# Reading an interface: changes to a minibinder against a HAD domain-containing protein

A tyrosine on a target helix marks this site. Its broad aromatic ring can pack against nonpolar side chains, and not far away lie acidic residues that can attract positive charge. The target is a HAD domain-containing protein from Glycomyces, and the binder is a 64-residue minibinder. Structures and binding effects here are all computed, not measured, and may be mistaken.

Target sequence: MPRPDFAHLLEASDRPCWLLDVDGVLNAARPRWPGAAEHGVVHSTAAGPLRLTWSPPLLDRIRALIAAGAVDVVWATTWCPDVALLERLWDFPPLARAWTADLYGSAAAGAKYGAATEVELAGRPLVWTDDEFADDLSDPDRLEIRPRALHGLSPRDLDAVESFIARCGP

Starting binder sequence: MELTEKERKIYRKFKNLLMGYTDLSKEEVYEKFLELKEKVGLDEDLSVEEIKNLVVEYFGIKFR

The tyrosine is the target's Tyr113. In the starting model, the binder's helix 1 lies across the site: Asn16 and Met19 pack on Tyr113, Leu17 meets the target's Thr117, and Arg12, Lys13 and Lys15 pair with acids. On helix 3, Val48 packs on the target's Glu120 and Leu121. Each variant below alters the working design, the best so far, and replaces it only if predicted to be better.

## Valine 48 to phenylalanine, arginine 64 to methionine

Problem: Val48 is on the binder's helix 3 and Arg64 is the last residue of its end loop. What happens when both become larger or more nonpolar?

Solution: The modelled interface deteriorates, so the working design stays. Val48 packs on the target's Glu120 and Leu121, while Arg64 only grazes Met1 and Pro2. With both changes, the model no longer places the binder reliably. Phenylalanine may be too bulky for the space valine fills, though the pair is not separated.

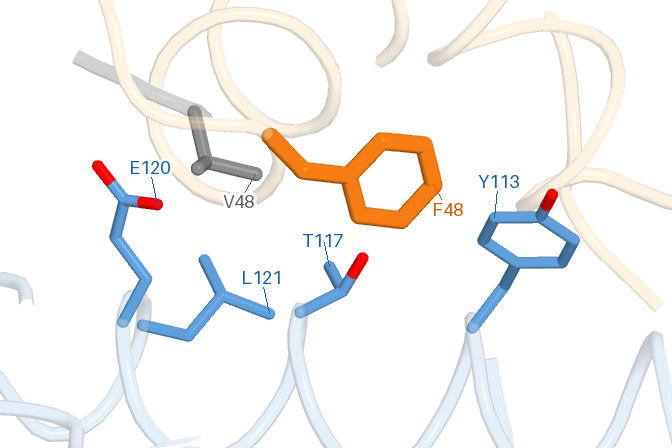
Valine 48 to phenylalanine, laid onto the earlier pose near the target's Tyr113, Thr117, Glu120 and Leu121; old side chain gray, new one orange, target residues blue. Here and below, any dashes link polar atoms that lie close in one sampled model; the text follows the consensus of the predictions, so the two can differ.

## Arginine 8 to leucine, arginine 64 to histidine

Problem: Arg8 is on helix 1, and Arg64 again ends the chain. Does the site notice if both arginines go?

Solution: Predicted affinity is lower, and neither change is kept. Arg8 has no steady contact with the target and Arg64 has only a slight one, yet the variant loses its dependable pose. These contacts don't explain the result.

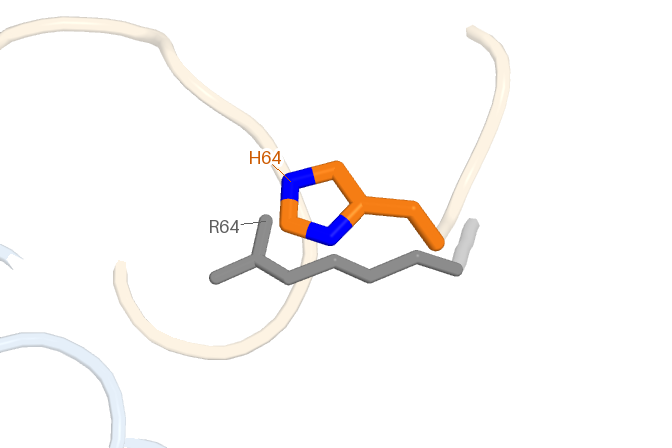
Arginine 64 to histidine, with no target residue close enough to be drawn.

## Arginine 12 to glutamine, lysine 15 to asparagine

Problem: Both residues sit on the binding face of helix 1. Can neutral, polar side chains replace two positive ones?

Solution: They make the modelled interface worse, and the working design is unchanged. Arg12 packs on the target's Leu137 and forms a salt bridge with Asp139, but it also lies near the like-charged Arg142. Lys15 forms a salt bridge with Asp135. No reliable pose replaces these contacts, perhaps because neutral side chains cannot form salt bridges.

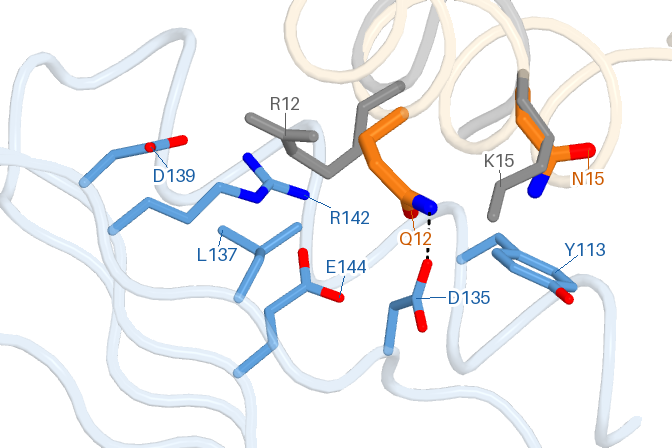
Arginine 12 to glutamine and lysine 15 to asparagine, near the target's Asp135, Leu137, Asp139 and Arg142.

## Lysine 13 to tyrosine, glycine 20 to isoleucine

Problem: Lys13 is mid-helix 1 and Gly20 is near that helix's end. Would two bulkier, uncharged side chains suit the site?

Solution: Not according to the model: predicted affinity drops, and both changes are discarded. Lys13 packs on the target's Glu120 and forms a salt bridge with it, and Gly20 lightly touches Gly110, Tyr113 and Gly114. The new side chains have no trustworthy placement. Tyrosine lacks the positive charge that pairs with Glu120, which may contribute.

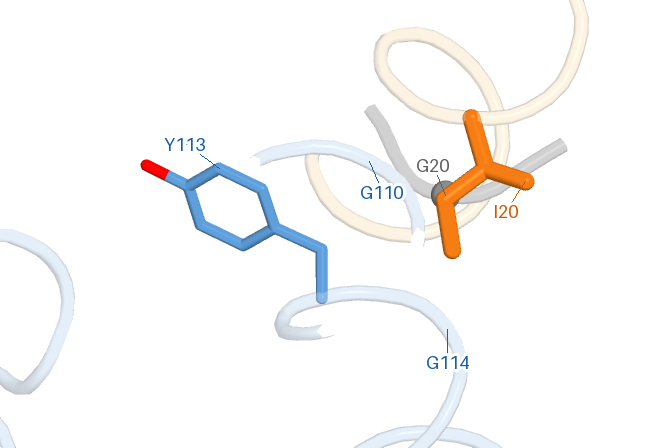
Glycine 20 to isoleucine, laid onto the earlier pose near the target's Gly110, Tyr113 and Gly114.

## Methionine 19 to serine, glutamate 49 to methionine

Problem: Met19 is near the end of helix 1 and Glu49 is on helix 3. What if a nonpolar side chain is lost at one and gained at the other?

Solution: The modelled interface deteriorates, leaving the working design as it was. Met19 packs on the target's Tyr113, while Glu49 makes only slight contact with Leu121. The model settles on no clear pose for the variant. Serine is small and polar, so it probably offers the tyrosine ring less to pack against.

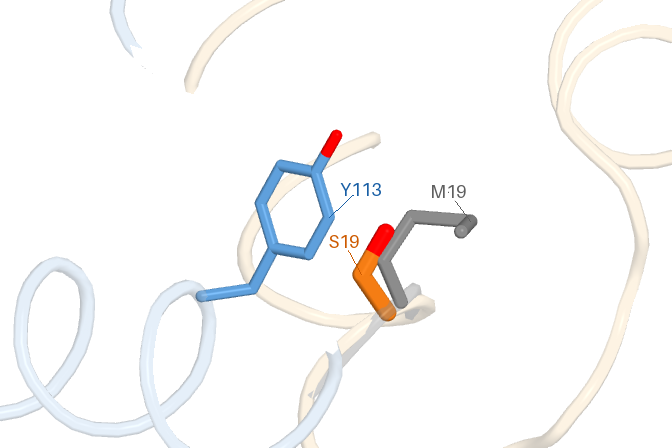
Methionine 19 to serine, laid onto the earlier pose beside the target's Tyr113.

## Lysine 9 to isoleucine, arginine 12 to serine

Problem: These positions are about one turn apart on helix 1. Can the binder give up two positive charges beside an acidic patch?

Solution: Yes, by a large margin: the modelled interface improves greatly, and both changes join the working design. Ile9 now packs on the target's Asp139, which Lys9 barely reached. Ser12 hydrogen-bonds to Asp135 and Arg142, replacing Arg12's packing on Leu137 and its salt bridge with Asp139. Lys13 gains a salt bridge with Asp141 and packing on Arg142, while Leu17 and Tyr21 lose their packing on Met1. Removing Arg12's like charge from beside Arg142 may help, but the pair cannot be credited separately.

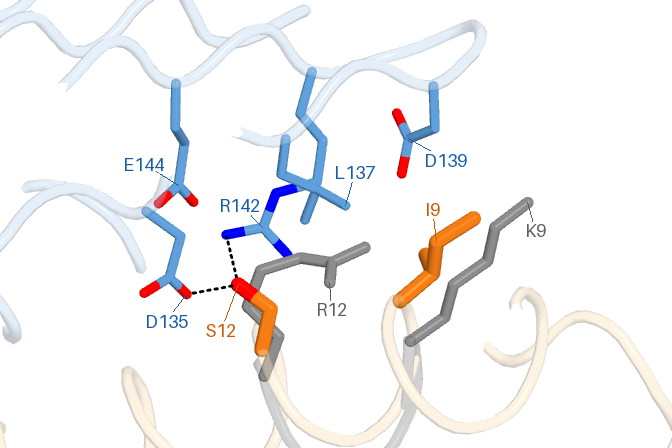
Arginine 12 to serine and lysine 9 to isoleucine, near the target's Asp135, Leu137, Asp139 and Arg142.

## Leucine 17 to alanine, lysine 26 to arginine

Problem: Leu17 is on the binding face of helix 1, and Lys26 is on helix 2. Is a trimmed leucine tolerated alongside a like-for-like charge?

Solution: Predicted affinity is much lower, so neither change is carried forward. Leu17 packs on the target's Thr117 and its backbone hydrogen-bonds there; Lys26 scarcely touches Tyr113. The variant has no well-defined pose. Alanine's smaller side chain probably leaves less to pack on Thr117.

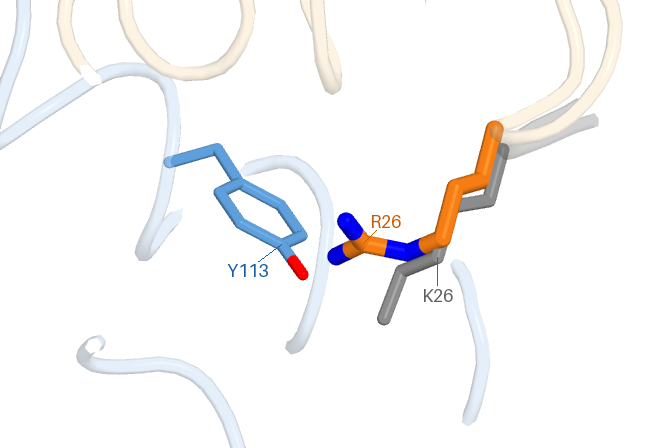
Lysine 26 to arginine, laid onto the earlier pose near the target's Tyr113.

## Asparagine 16 to lysine, methionine 19 to threonine

Problem: Both residues are on helix 1, facing the same target tyrosine. How does that ring respond to a charge and a shorter side chain?

Solution: A severe loss is predicted for the interface, and the working design stands. Asn16 and Met19 both pack on the target's Tyr113, and Asn16's backbone hydrogen-bonds to Thr117. Once both are changed, the pose is uncertain. Threonine is smaller and more polar than methionine, which may weaken packing on the ring, but lysine 16 could be equally to blame.

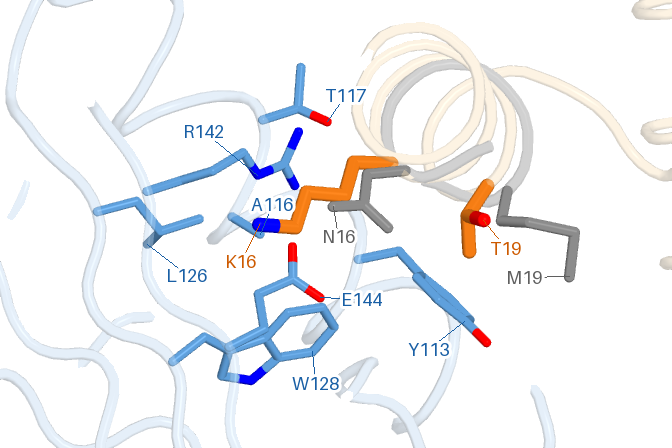
Asparagine 16 to lysine and methionine 19 to threonine, laid onto the earlier pose near the target's Tyr113, Thr117 and Trp128.

## Lysine 15 to arginine, leucine 17 to phenylalanine

Problem: On helix 1, one change keeps the positive charge and the other enlarges a nonpolar side chain. Are these safe substitutions?

Solution: The model says no: predicted affinity falls sharply, and the working design keeps Lys15 and Leu17. Lys15 forms a salt bridge with the target's Asp135, and Leu17 packs on Thr117. Neither contact can be confirmed in the variant, whose pose is unsure. Since arginine keeps the charge, phenylalanine's extra bulk is a possible cause, not a proven one.

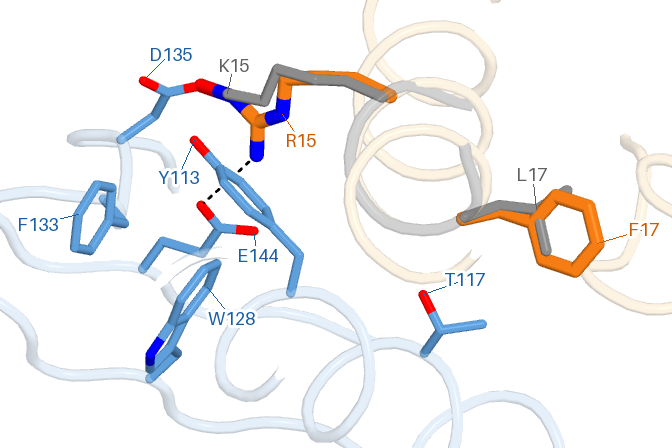
Lysine 15 to arginine and leucine 17 to phenylalanine, near the target's Tyr113, Thr117, Trp128 and Asp135.

## Methionine 19 to valine, glutamate 49 to tyrosine

Problem: Position 19 on helix 1 stays nonpolar but gets shorter, while position 49 on helix 3 becomes aromatic. Is being nonpolar enough at 19?

Solution: This variant fares far worse in the prediction and is set aside. Met19's packing on the target's Tyr113 and Glu49's faint contact with Leu121 give way to an unreliable pose. Valine is shorter than methionine, so it may not cover the ring as well, though tyrosine 49 may also do harm.

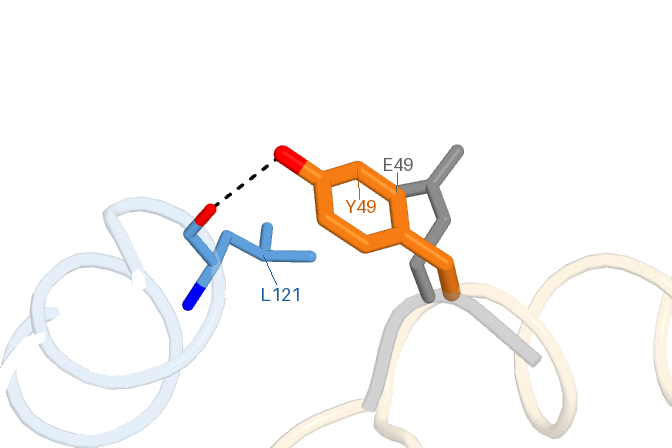
Glutamate 49 to tyrosine, near the target's Leu121.

## Valine 48 to histidine, arginine 64 to glutamine

Problem: Position 48 on helix 3 becomes polar, and the chain's last residue loses its charge. Can the helix 3 contact survive?

Solution: The modelled interface deteriorates badly, and Val48 and Arg64 remain. Val48 packs on the target's Glu120 and Leu121; Arg64 now has no steady target contact. The model cannot position the variant with confidence. Histidine is more polar than valine, probably a poorer partner for Leu121.

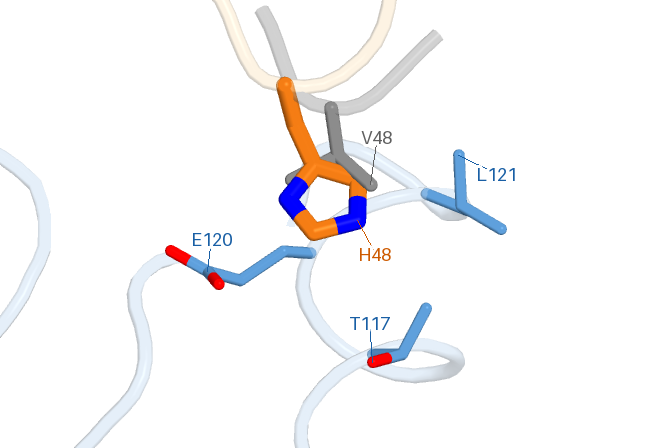
Valine 48 to histidine, near the target's Thr117, Glu120 and Leu121.

## Isoleucine 9 to valine, lysine 15 to methionine

Problem: Both changes are on helix 1. One trims a nonpolar side chain; the other swaps a charge for a nonpolar one. Does the site accept them?

Solution: Predicted affinity is lower, so the working design is retained. Here the pose holds up well enough to compare. Val9 still packs on the target's Asp139, but Met15 packs on Tyr113 instead of forming Lys15's salt bridge with Asp135. Asn16 gains packing on Trp128, and Ser12 loses its hydrogen bond to Asp135. The uncharged methionine cannot pair with the acid, a likely part of the loss.

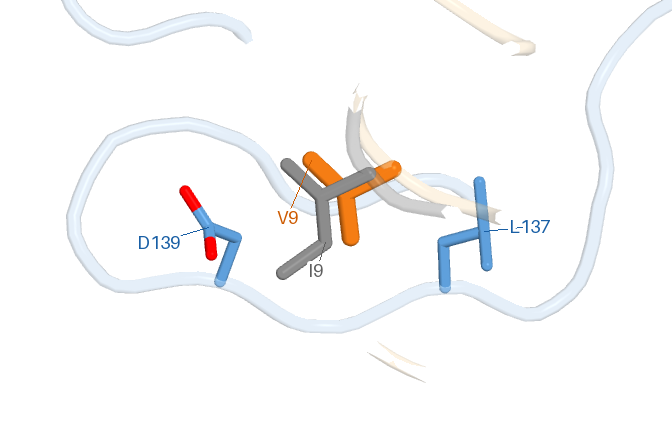
Isoleucine 9 to valine, near the target's Leu137 and Asp139.

## Lysine 13 to phenylalanine, tyrosine 21 to lysine

Problem: Along helix 1, a lysine becomes aromatic and an aromatic residue becomes lysine. Is the order of charge and ring important?

Solution: The variant is predicted to bind much more weakly, and neither change is adopted. Lys13 forms a salt bridge with the target's Asp141 and packs on Arg142. Tyr21 packs on Thr117 and hydrogen-bonds to Glu118. No firm pose shows what replaces them. Phenylalanine has no charge to offer Asp141, a plausible but unisolated cause.

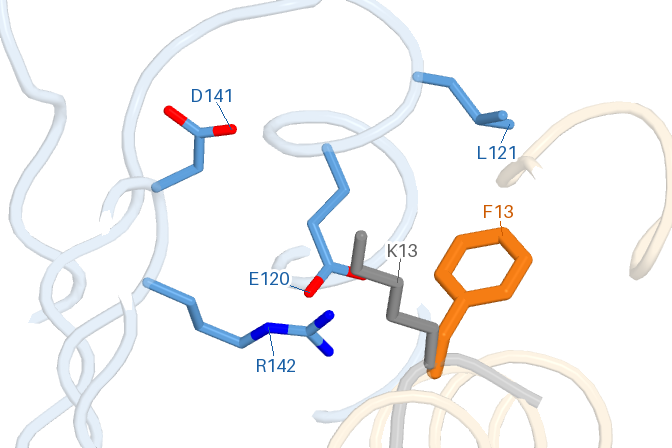
Lysine 13 to phenylalanine, near the target's Glu120, Leu121, Asp141 and Arg142.

## Serine 12 to asparagine, leucine 17 to serine

Problem: Position 12 stays polar but grows, while position 17, further along helix 1, becomes small and polar. Will the helix keep its hold?

Solution: A large drop in predicted affinity follows, and the working design is unaltered. Ser12 hydrogen-bonds to the target's Asp135 and Arg142, and Leu17 packs on Thr117. The variant's own contacts cannot be read with confidence. Serine 17 gives up leucine's nonpolar bulk, which may matter; asparagine 12 is not tested alone.

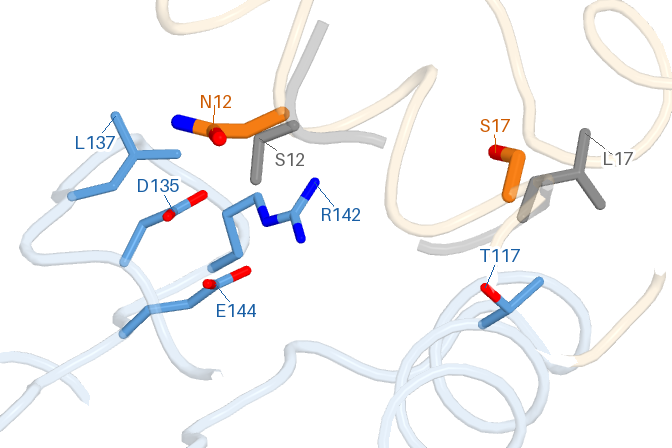
Serine 12 to asparagine and leucine 17 to serine, laid onto the earlier pose near the target's Thr117, Asp135, Leu137 and Arg142.

## Tyrosine 58 to lysine, isoleucine 61 to valine

Problem: Tyr58 is late in helix 3, and Ile61 is in the loop after it. Can residues without steady target contact affect the interface?

Solution: In the model they can: the interface improves greatly, and both changes enter the working design. Neither new side chain steadily touches the target. Elsewhere, though, Tyr21 gains packing on the target's Met1 and Glu118, and Phe63 packs on Met1, while Lys13 loses its salt bridge with Asp141. The effect may be indirect, but the contacts don't show how it arises or which change matters.

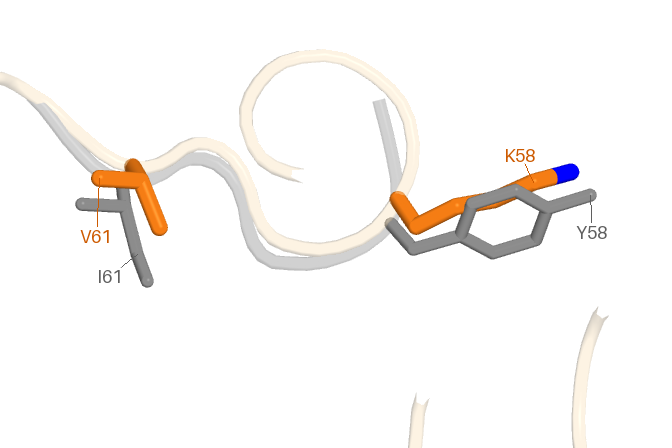
Tyrosine 58 to lysine and isoleucine 61 to valine, with no target residue close enough to be drawn.

## Isoleucine 9 to leucine, glutamate 49 to arginine

Problem: Helix 1 swaps one nonpolar side chain for another of similar size, and helix 3 reverses a charge. How much does the exact shape matter?

Solution: The modelled interface deteriorates, and the working design keeps Ile9 and Glu49. Leu9 packs on the target's Leu137, whereas Ile9 packs on Asp139. Arg49 still packs on Leu121, as Glu49 does. Packing on Met1 by Tyr21 and Phe63 disappears. Leucine's different branching may account for the shift at position 9, but the charge reversal could also contribute.

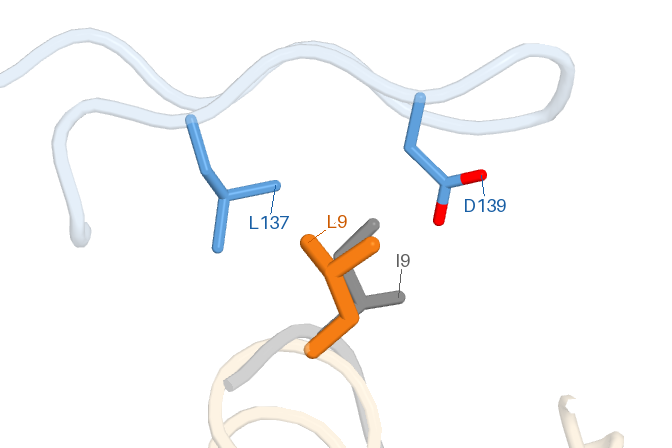
Isoleucine 9 to leucine, near the target's Leu137 and Asp139.

## Serine 12 to glycine, lysine 13 to leucine

Problem: Two neighbours on helix 1 lose their polar or charged groups. Can the backbone and a nonpolar side chain do their work?

Solution: Predicted affinity is far lower, so both changes are rejected. Ser12 hydrogen-bonds to the target's Asp135 and Arg142, and Lys13 packs on Arg142. The variant yields no secure pose. Glycine has no side chain to make Ser12's hydrogen bonds, a likely factor alongside the loss of Lys13.

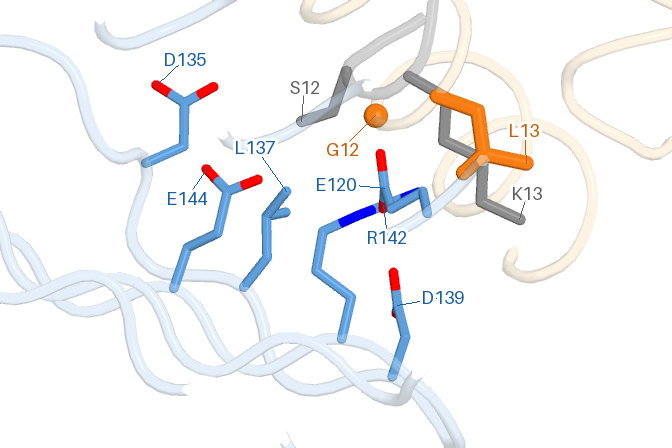
Serine 12 to glycine and lysine 13 to leucine, near the target's Glu120, Asp135, Asp139 and Arg142.

## The overall best design

The best-predicted design carries four changes from the start: lysine 9 to isoleucine, arginine 12 to serine, tyrosine 58 to lysine and isoleucine 61 to valine. Its predicted interface is confident and far better than the starting one.

Final binder sequence: MELTEKERIIYSKFKNLLMGYTDLSKEEVYEKFLELKEKVGLDEDLSVEEIKNLVVEKFGVKFR

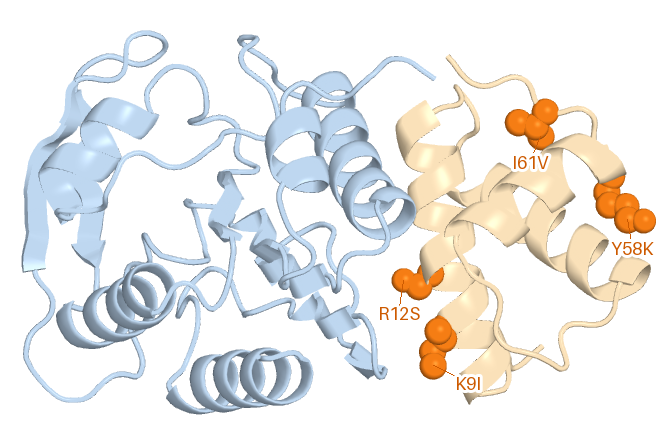
The whole final complex, target pale blue and binder pale orange, with the side chains that differ from the start as orange spheres.

## What this target wants from a binder

The predictions favor a helix 1 that combines nonpolar packing with well-placed polar groups. Position 19 favors methionine against the target's Tyr113; serine, threonine and valine all appear in weaker variants. Position 17 favors leucine against Thr117, with smaller, larger and polar replacements all faring worse. Asn16 and Tyr21 also carry contacts, but each is tested only once, in a pair.

Near the acids, lysine is favored at 13 and 15. Charge alone may not suffice, since arginine 15 also fares badly, though alongside phenylalanine 17. Position 12 favors a small hydrogen-bonding serine near Asp135 and Arg142, and position 9 favors isoleucine over lysine, valine or leucine. On helix 3, valine 48 suits Glu120 and Leu121 better than phenylalanine or histidine do.

What to avoid, then, is trimming or enlarging the central nonpolar side chains, neutralizing Lys13 or Lys15, and assuming that more positive charge is always better beside acids. Residues away from the interface deserve attention too, as positions 58 and 61 suggest. Because every variant pairs two changes, these are leanings for single positions, not proofs.